# Reading a Helical Interface: Substitutions in a Two-Helix Minibinder

The target was a helix-turn-helix conjugative transposon-like domain-containing protein from Bacillota, and the binder was a minibinder of 63 residues. The structures and outcomes below were all computed, not measured: they are plausible, but no experiment has checked them, and whether any of these designs binds is unknown.

Target sequence: MRNRKNQNELFSQNVRKSIFGSKQKLKTKTILLAVSGDTEALMEVVDTYKPYIEKLSMRVVMDENGHCREMVDETVKRSLEVGLIAAIMKFHPYI

Starting binder sequence: SERSERSERERRRLMKLAKEVMPEMRSLADDDDDDDGGGEDDRRLVLSFVLFVARVFFRIAVA

Structure prediction before any mutation:
Amino acid sequence: MRNRKNQNELFSQNVRKSIFGSKQKLKTKTILLAVSGDTEALMEVVDTYKPYIEKLSMRVVMDENGHCREMVDETVKRSLEVGLIAAIMKFHPYI
Amino acid sequence: SERSERSERERRRLMKLAKEVMPEMRSLADDDDDDDGGGEDDRRLVLSFVLFVARVFFRIAVA
């Protein structure tokens, strides 16, 4: 009984790491399906790149008090998302 | 001119950020260790795709 409290806390931490700290891996089957136009595979690839899209779309803005804030630039984010889908449709997997 | 300098500074920041993110994106291709030896073409395909996407992201972020 003395380790049940630790087991619960460790489980909660592992669940959080699974949700926020997990790395998705990109598989050949997913790439080939996405290139062929499979919608579920396209969404899977986009989801894999979404953290990178968000990081690349961040910009620093300054408020009236001189404090910097990070904000997502939605125009850049949309351009990266559209550009990813267009790149998938143009990719030549066997050359 | 000041807007040009601010835009160039932001472009350099985005390029630096992309350079830090690039290894993370490449790791999407590297963790396939249980290949049966038939995975060499698969590894090349995934790496080619990852690099292709990285070039697209760089072009968009810099433009």
């Amino acid at each position: 009984m003395r380790n049940r409290k630790n087991q619960n806390e460790l489980f909660s931490q592992n669940v959080r790491k699974s949700i926020f700290g997990s790395k998705q891996k990109l598989k050949t089957k997913t790439i080939l399906l996405a290139v062929s136009g499979d919608t579920e595979a396209l969404m899977e690839v986009v989801d894999t790149y979404k953290p990178y899209i968000e990081k690349l779309s961040m910009r620093v803005v300054m408020d009236e008090n001189g404090h910097c804030r990070e904000m997502v630039d939605e125009t850049v984010k949309r351009s990266l998302e559209v550009g990813l889908i267009a790149a998938i449709m143009k990719f030549h997997p066997y050359i | 001119s000041e807007r040009s300098e601010r835009s160039e500074r932001e472009r350099r920041r985005l390029m630096k950020l992309a350079k830090e993110v690039m290894p993370e994106m490449r790791s999407l291709a590297d963790d396939d260790d249980d290949d049966d030896g038939g995975g060499e073409d698969d590894r090349r395909l995934v790496l080619s795709f990852v690099l292709f996407v990285a070039r697209v992201f760089f072009r968009i972020a810099v433009a």

The starting design placed two helices against a mostly helical face of the target. In helix 1, binder Leu17, Val21, Met25 and Leu28 faced target residues that included Tyr49, Tyr52 and Leu56. In helix 2, binder Leu45, Val46, Phe49, Phe52, Val53, Val56, Phe57 and Ile60 ran along a largely nonpolar surface, from target Thr28, Ile31 and Phe91 at one end to Leu80 and Leu84 at the other. An acidic, glycine-containing loop joined the helices. Each candidate below was compared with the parent sequence, meaning the best design up to that point.

## Candidate 1: V56H

The substitution V56H, in helix 2, came out behind the parent sequence in the prediction, so the starting design remained the parent. Binder Val56 had rested against target Gly83 and Ala87, two of the smallest residues on this face. The model did not settle on a placement for His56, so its new contacts cannot be described. A plausible reason for the drop is that histidine is larger and more polar than valine, and so suited this small, nonpolar site less well.

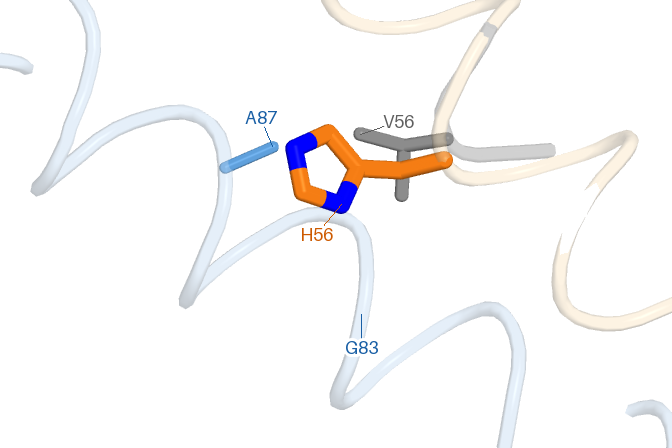
Close-up of V56H beside target Gly83 and Ala87, with the old side chain in gray, the new one in orange and the target's residues in blue. Dashes in these pictures mark polar contacts in a single prediction; only those that persist from model to model count as bonds in the text.

## Candidate 2: M25Q + D31N

This pair changed helix 1 and the loop after it, and was inferior to the parent by the score; the parent sequence was kept. Binder Met25 had lain against the rings of target Tyr49 and Tyr52, while binder Asp31 had sat beside target Lys25, a residue of opposite charge. Neither new side chain was placed with confidence. Glutamine is about as long as methionine but polar, which may have made it a poorer partner for the two tyrosine rings. Because the substitutions came together, the loss cannot be assigned to one of them.

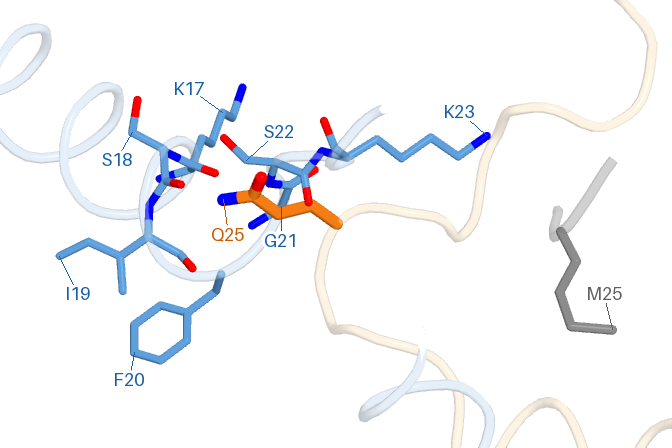
Close-up of M25Q, laid onto the earlier design's pose, with target residues Lys17 to Lys23 drawn.

## Candidate 3: L17V + F57D

With one substitution in each helix, this candidate was less likely to bind, by the model, and the parent did not change. Binder Leu17 had touched target Leu56. Binder Phe57 had been far more enclosed, meeting target Tyr49, Ile53, Leu56, Leu80 and Leu84. The model gave no dependable position for either replacement. Aspartate puts a negative charge where an aromatic ring had met mostly nonpolar side chains, and this probably counted against the pair, though the milder L17V was never tested apart from it.

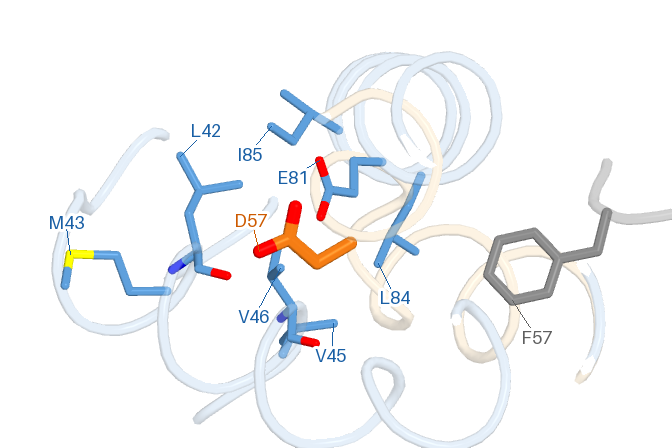
Close-up of F57D, laid onto the earlier design's pose, near target Val45, Val46, Leu84 and Ile85.

## Candidate 4: D41E + L45F

These two substitutions near the start of helix 2 left the predicted rank essentially level, and the parent sequence was retained. Residue 41 had no steady contact with the target, either as aspartate or as glutamate. Binder Phe45 kept all the neighbors of Leu45, namely target Thr28, Ile31, Phe91 and Pro93, and added Leu32. Nearby, binder Val46 gained a contact with target Lys27, while binder Asp42 lost one with Thr28. Leucine and phenylalanine are both large and nonpolar, which may be why the exchange made so little difference.

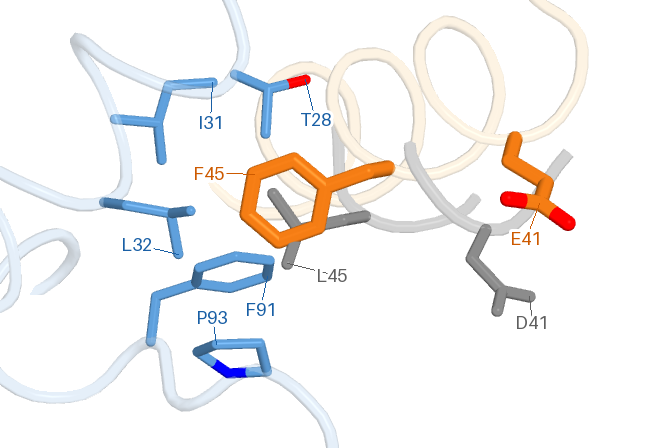
Close-up of L45F and D41E, with target Thr28, Ile31, Leu32, Phe91 and Pro93 drawn.

## Candidate 5: V50M

The single substitution V50M ranked lower than the parent sequence, which therefore stood. Binder Val50, in helix 2, had made only slight contact with target Leu26 and Tyr49, so little direct interaction was at stake. No reliable pose emerged for Met50. Methionine is longer than valine, and the extra length may have been hard to fit here, but the contacts alone do not establish this.

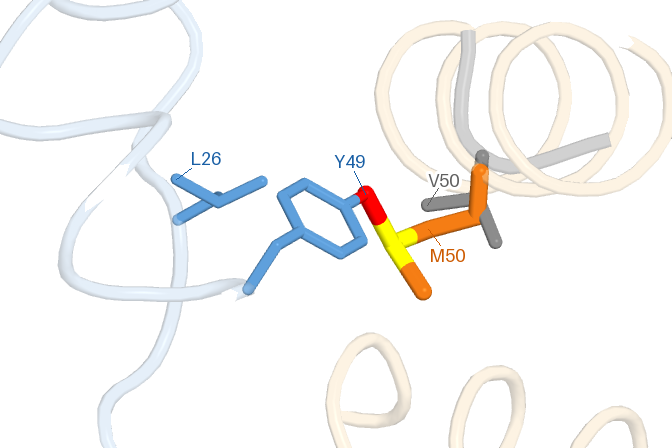
Close-up of V50M near target Leu26 and Tyr49.

## Candidate 6: F49M

F49M, also in helix 2, came out behind in the prediction, and the parent sequence was unchanged. Binder Phe49 had been one of the best-connected residues of the design, touching target Leu26, Ile31, Val45, Ile88 and Phe91. The position of Met49 was too uncertain to interpret. Methionine is nonpolar too, so greasiness alone was apparently not enough; the loss of the aromatic ring is a likely reason for the lower rank.

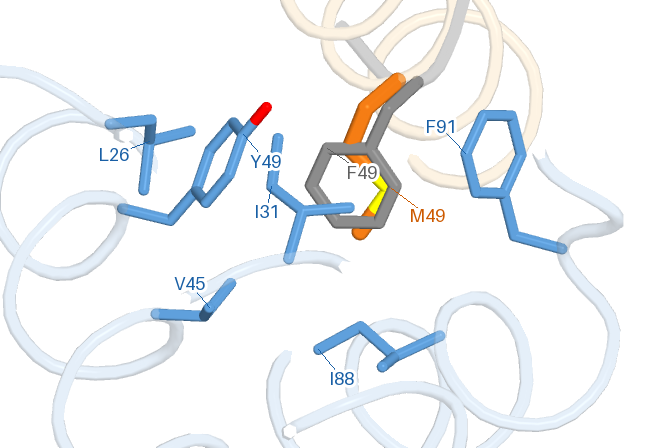
Close-up of F49M among target Leu26, Ile31, Val45, Tyr49, Ile88 and Phe91.

## Candidate 7: L45F + F49W

This pair was inferior by the score, so the same parent was carried on. Binder Leu45 had touched target Thr28, Ile31, Phe91 and Pro93, and its neighbor Phe49 had filled the space between target Leu26, Ile31, Val45, Ile88 and Phe91. The model was unsure where both new rings went. Each substitution added bulk, and together they may have overfilled this region. L45F had made little difference alongside D41E, which casts some suspicion on F49W, but no candidate tested F49W alone.

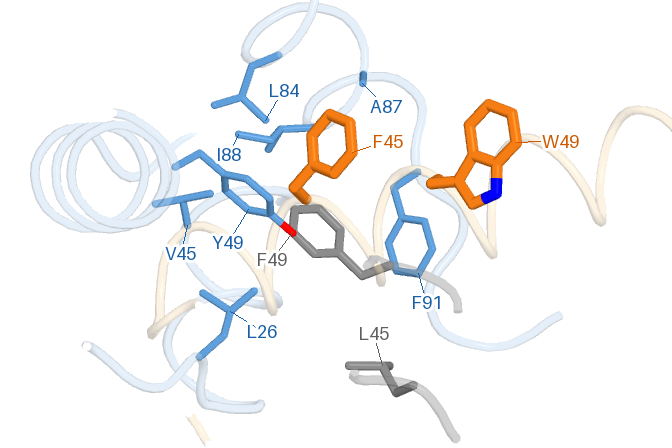
Close-up of F49W and L45F, laid onto the earlier design's pose, near target Leu26, Val45, Ile88 and Phe91.

## Candidate 8: E24W + F49Q

Joining a change in helix 1 to one in helix 2, this candidate ranked far lower than the parent, which was kept. Binder Glu24 had lain against target Tyr52 and also hydrogen-bonded to it through its own backbone. Binder Phe49 had its usual nonpolar neighbors, target Leu26, Ile31, Val45, Ile88 and Phe91. Neither replacement settled into a trustworthy position. Glutamine is polar and lacks a ring, so it was probably a poor substitute for phenylalanine there; how much E24W contributed remains unknown.

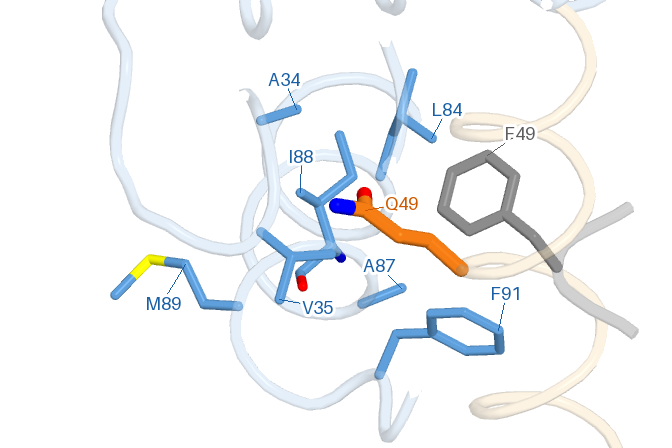
Close-up of F49Q, laid onto the earlier design's pose, near target Leu84, Ala87, Ile88 and Phe91.

## Candidate 9: P23R + F58W

P23R in helix 1 and F58W in helix 2 together came out ahead in the prediction, and this candidate became the new parent sequence. Neither position had steady contact with the target, before or after. The changes appeared elsewhere: binder Arg13 reached target Val60, Leu45 reached Leu32, and Phe49 reached Tyr49. Against that, binder Glu24 lost its backbone hydrogen bond to target Tyr52, and Leu28 lost both a backbone hydrogen bond with Leu26 and its contact with Thr48. These mixed shifts do not explain the gain, and nothing shows which substitution mattered.

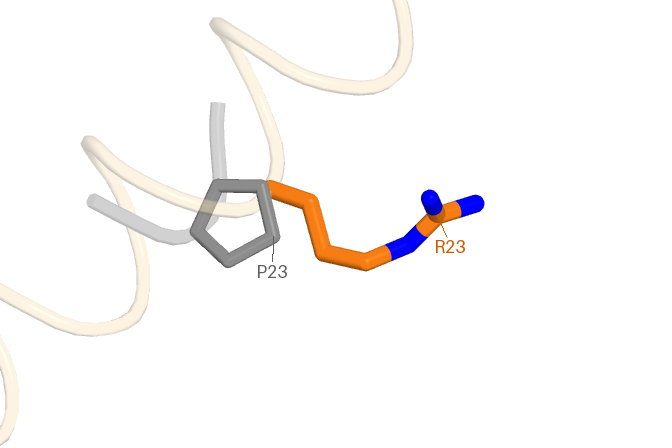
Close-up of P23R, with no target residue close enough to be drawn.

## Candidate 10: A18Y + L28K

Both substitutions lay in helix 1, and the pair was superior to the parent by the score, so it became the parent sequence in turn. Binder Ala18 had only grazed target Leu56, whereas Tyr18 lay firmly against it. At position 28, leucine in the parent had made only marginal contact with target Gln24 and Tyr52, and lysine did no more. Elsewhere, binder Leu14 gained a contact with target Arg59 and Ala61 one with Leu80, while binder Arg13 came close to Arg59, a like charge. Tyrosine's greater size may have helped to cover Leu56, but this candidate alone could not separate the two substitutions.

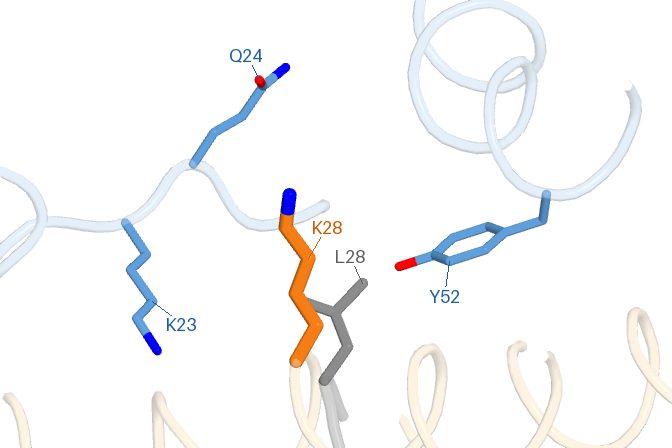
Close-up of L28K near target Lys23, Gln24 and Tyr52.

## Candidate 11: R13I + F57H

This combination was much less likely to bind, by the model, and the parent sequence held its place. In the parent, the side chain of binder Arg13 had hydrogen-bonded to the backbone of target Met58, despite the like charge of Arg59 nearby. Binder Phe57 had sat among target Tyr49, Ile53, Leu56, Leu80 and Leu84. No firm pose was found for either new residue. Isoleucine's side chain cannot form a hydrogen bond, which may explain part of the fall, but F57H was changed at the same time and the shares cannot be divided.

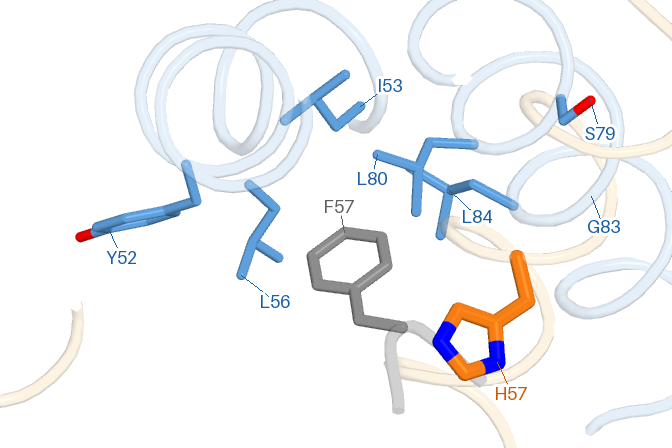
Close-up of F57H, laid onto the earlier design's pose, near target Ile53, Leu56, Leu80 and Leu84.

## Candidate 12: A61V

Near the end of helix 2, A61V was predicted to perform about as well as the parent, which was not replaced. Binder Ala61 had touched target Leu80; Val61 kept that contact and added Leu56. Around it, binder Val56 gained target Gly83 while Ile60 lost it. Valine is only modestly larger than alanine and equally nonpolar, so a near-neutral result seems reasonable.

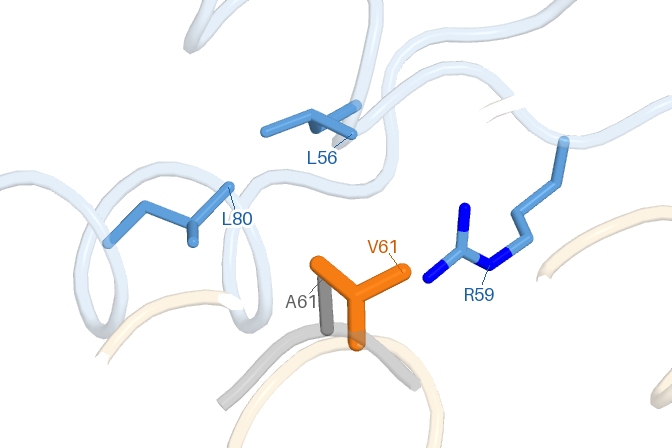
Close-up of A61V near target Leu56, Arg59 and Leu80.

## Candidate 13: M25V + K28S

These two helix 1 substitutions ranked far below the parent sequence, which stayed in place. Binder Met25 had rested against target Tyr49 and Tyr52, whereas Lys28 had made only faint contact with Gln24 and Tyr52. The new side chains could not be located with confidence. Valine is nonpolar like methionine but shorter, so it may have covered less of the tyrosine pair. That is an inference about one half of a joint change, not a proven cause.

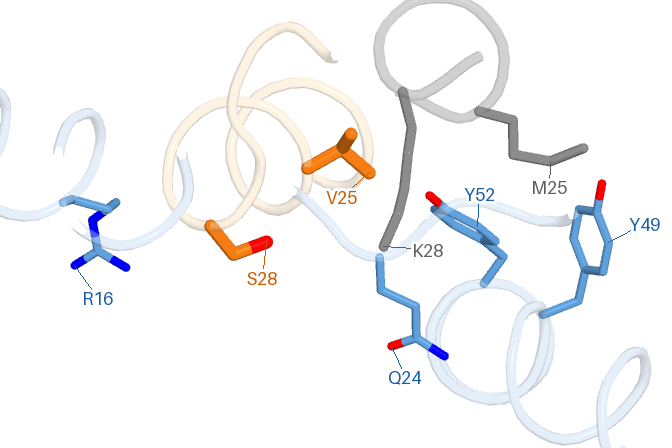
Close-up of M25V and K28S, laid onto the earlier design's pose, near target Gln24, Tyr49 and Tyr52.

## Candidate 14: R13Q + V53L

With R13Q in helix 1 and V53L in helix 2, the candidate came out far behind in the prediction, and the parent was again retained. Binder Arg13 had held the backbone of target Met58 through its side chain, and binder Val53 had lain against Tyr49 and Leu84. The modelled positions of Gln13 and Leu53 were too unsure to read. Glutamine can still form hydrogen bonds, but it is shorter than arginine and may not have reached as well. The added size of leucine could also have mattered.

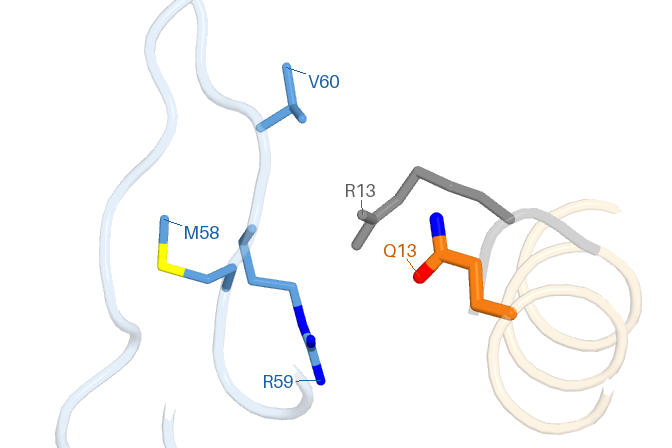
Close-up of R13Q, laid onto the earlier design's pose, near target Met58, Arg59 and Val60.

## Candidate 15: R13G

Made alone, R13G was greatly inferior by the score, and the parent sequence was kept. Gly13 had no steady contact with the target, so the side-chain hydrogen bond to the backbone of Met58 was gone. The losses spread: binder Leu14 no longer touched target Arg59, Tyr18 left Leu56, and Ala61 left Leu80. Glycine has no side chain to replace what arginine had offered, and this probably accounts for at least part of the large drop.

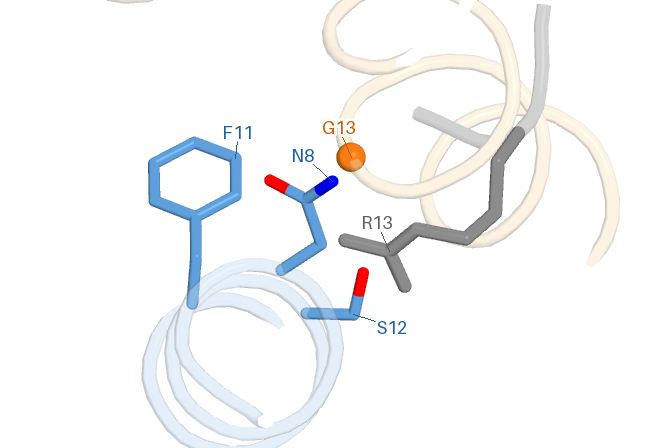
Close-up of R13G, with the old binder laid onto the new pose, near target Asn8, Phe11 and Ser12.

## Candidate 16: S48F + V53F

Two phenylalanines in helix 2 made this candidate far less likely to bind, by the model, and the parent did not change. Binder Ser48 had sat against target Phe91, and binder Val53 against Tyr49 and Leu84. Neither ring was given a dependable pose. Both substitutions brought in much larger side chains, so crowding is a reasonable suspicion, though the result does not say at which position.

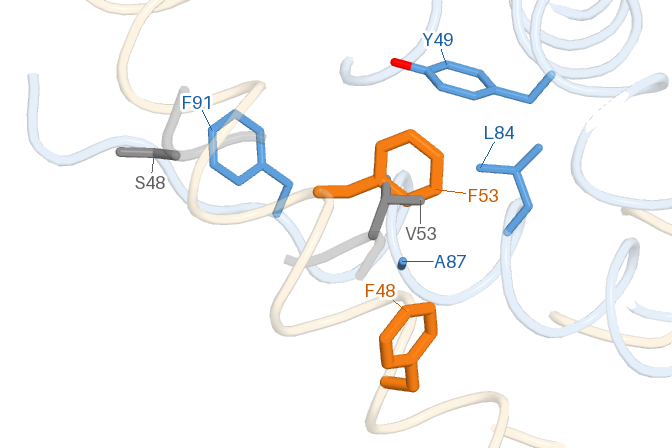
Close-up of V53F and S48F near target Tyr49, Leu84, Ala87 and Phe91.

## Candidate 17: K28L

K28L, in helix 1, ranked higher than the parent and replaced it. Binder Lys28 had made only slight contact with target Gln24 and Tyr52; Leu28 lay against Leu26, Thr48, Tyr49 and Tyr52. Binder Glu24 also gained Tyr52, and Val46 gained Leu26 and Ile31. There were costs: binder Val56 lost Ala87, Ile60 lost Gly83, and Ala61 lost Leu80. A nonpolar side chain probably suited this site better than a charged one. The change restored the leucine of the starting design while keeping Tyr18, so A18Y by itself was predicted to improve on the parent of candidate 10.

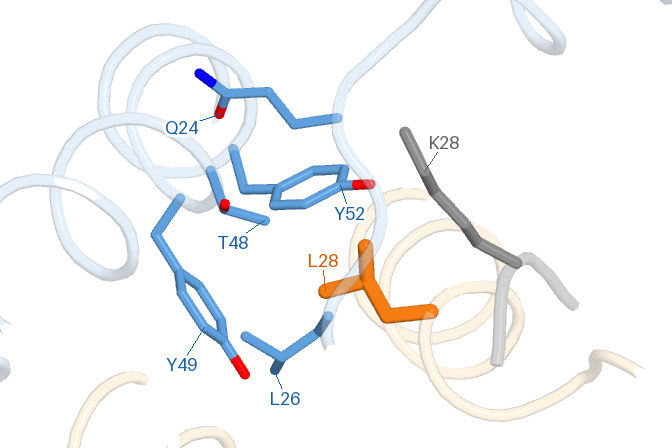
Close-up of K28L near target Gln24, Leu26, Thr48, Tyr49 and Tyr52.

## The best design

The best design was candidate 17, which ranked far higher than the starting design in the prediction. It differed from the start by A18Y + P23R + F58W.

Best binder sequence: SERSERSERERRRLMKLYKEVMREMRSLADDDDDDDGGGEDDRRLVLSFVLFVARVFWRIAVA

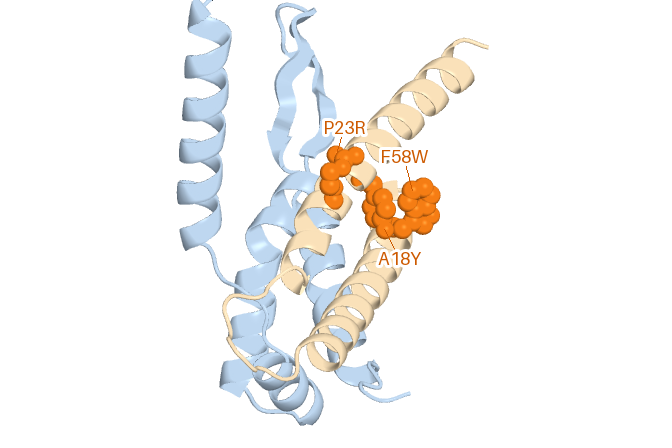
The whole complex of the best design, with the target in pale blue, the binder in pale orange and the side chains that differ from the start as orange spheres.

## What this target wants from a binder

The predictions favored a nonpolar stripe along each helix, with a few polar contacts beside it. In helix 1, position 28 suited leucine better than lysine, and tyrosine at 18 was favored over alanine, probably for its cover of target Leu56. Met25 faced target Tyr49 and Tyr52, and both candidates that replaced it fell, though always with a partner substitution.

In helix 2, position 49 appeared to want phenylalanine itself: methionine alone ranked lower, and tryptophan and glutamine did so in combinations. Phe57 seemed to need a large nonpolar ring, since aspartate and histidine both appeared in losing pairs. Val56 was best left small and nonpolar beside target Gly83 and Ala87, and V50M was also unfavorable. Larger residues at 48 and 53 were suspect but never isolated. Positions 45 and 61 looked more tolerant of added nonpolar bulk, provided that 45 was not enlarged together with 49.

Among the polar contacts, Arg13 stood out. Its side chain held the backbone of target Met58, and its loss to glycine alone was very costly in the prediction. In the best design, binder Glu24 also formed a salt bridge with target Lys55. The gain from P23R + F58W remained unexplained, a reminder that residues away from the interface can matter too. For this target, the predictions favor keeping the arginine, filling the nonpolar stripe with well-fitted side chains, and avoiding charge or excess bulk within it.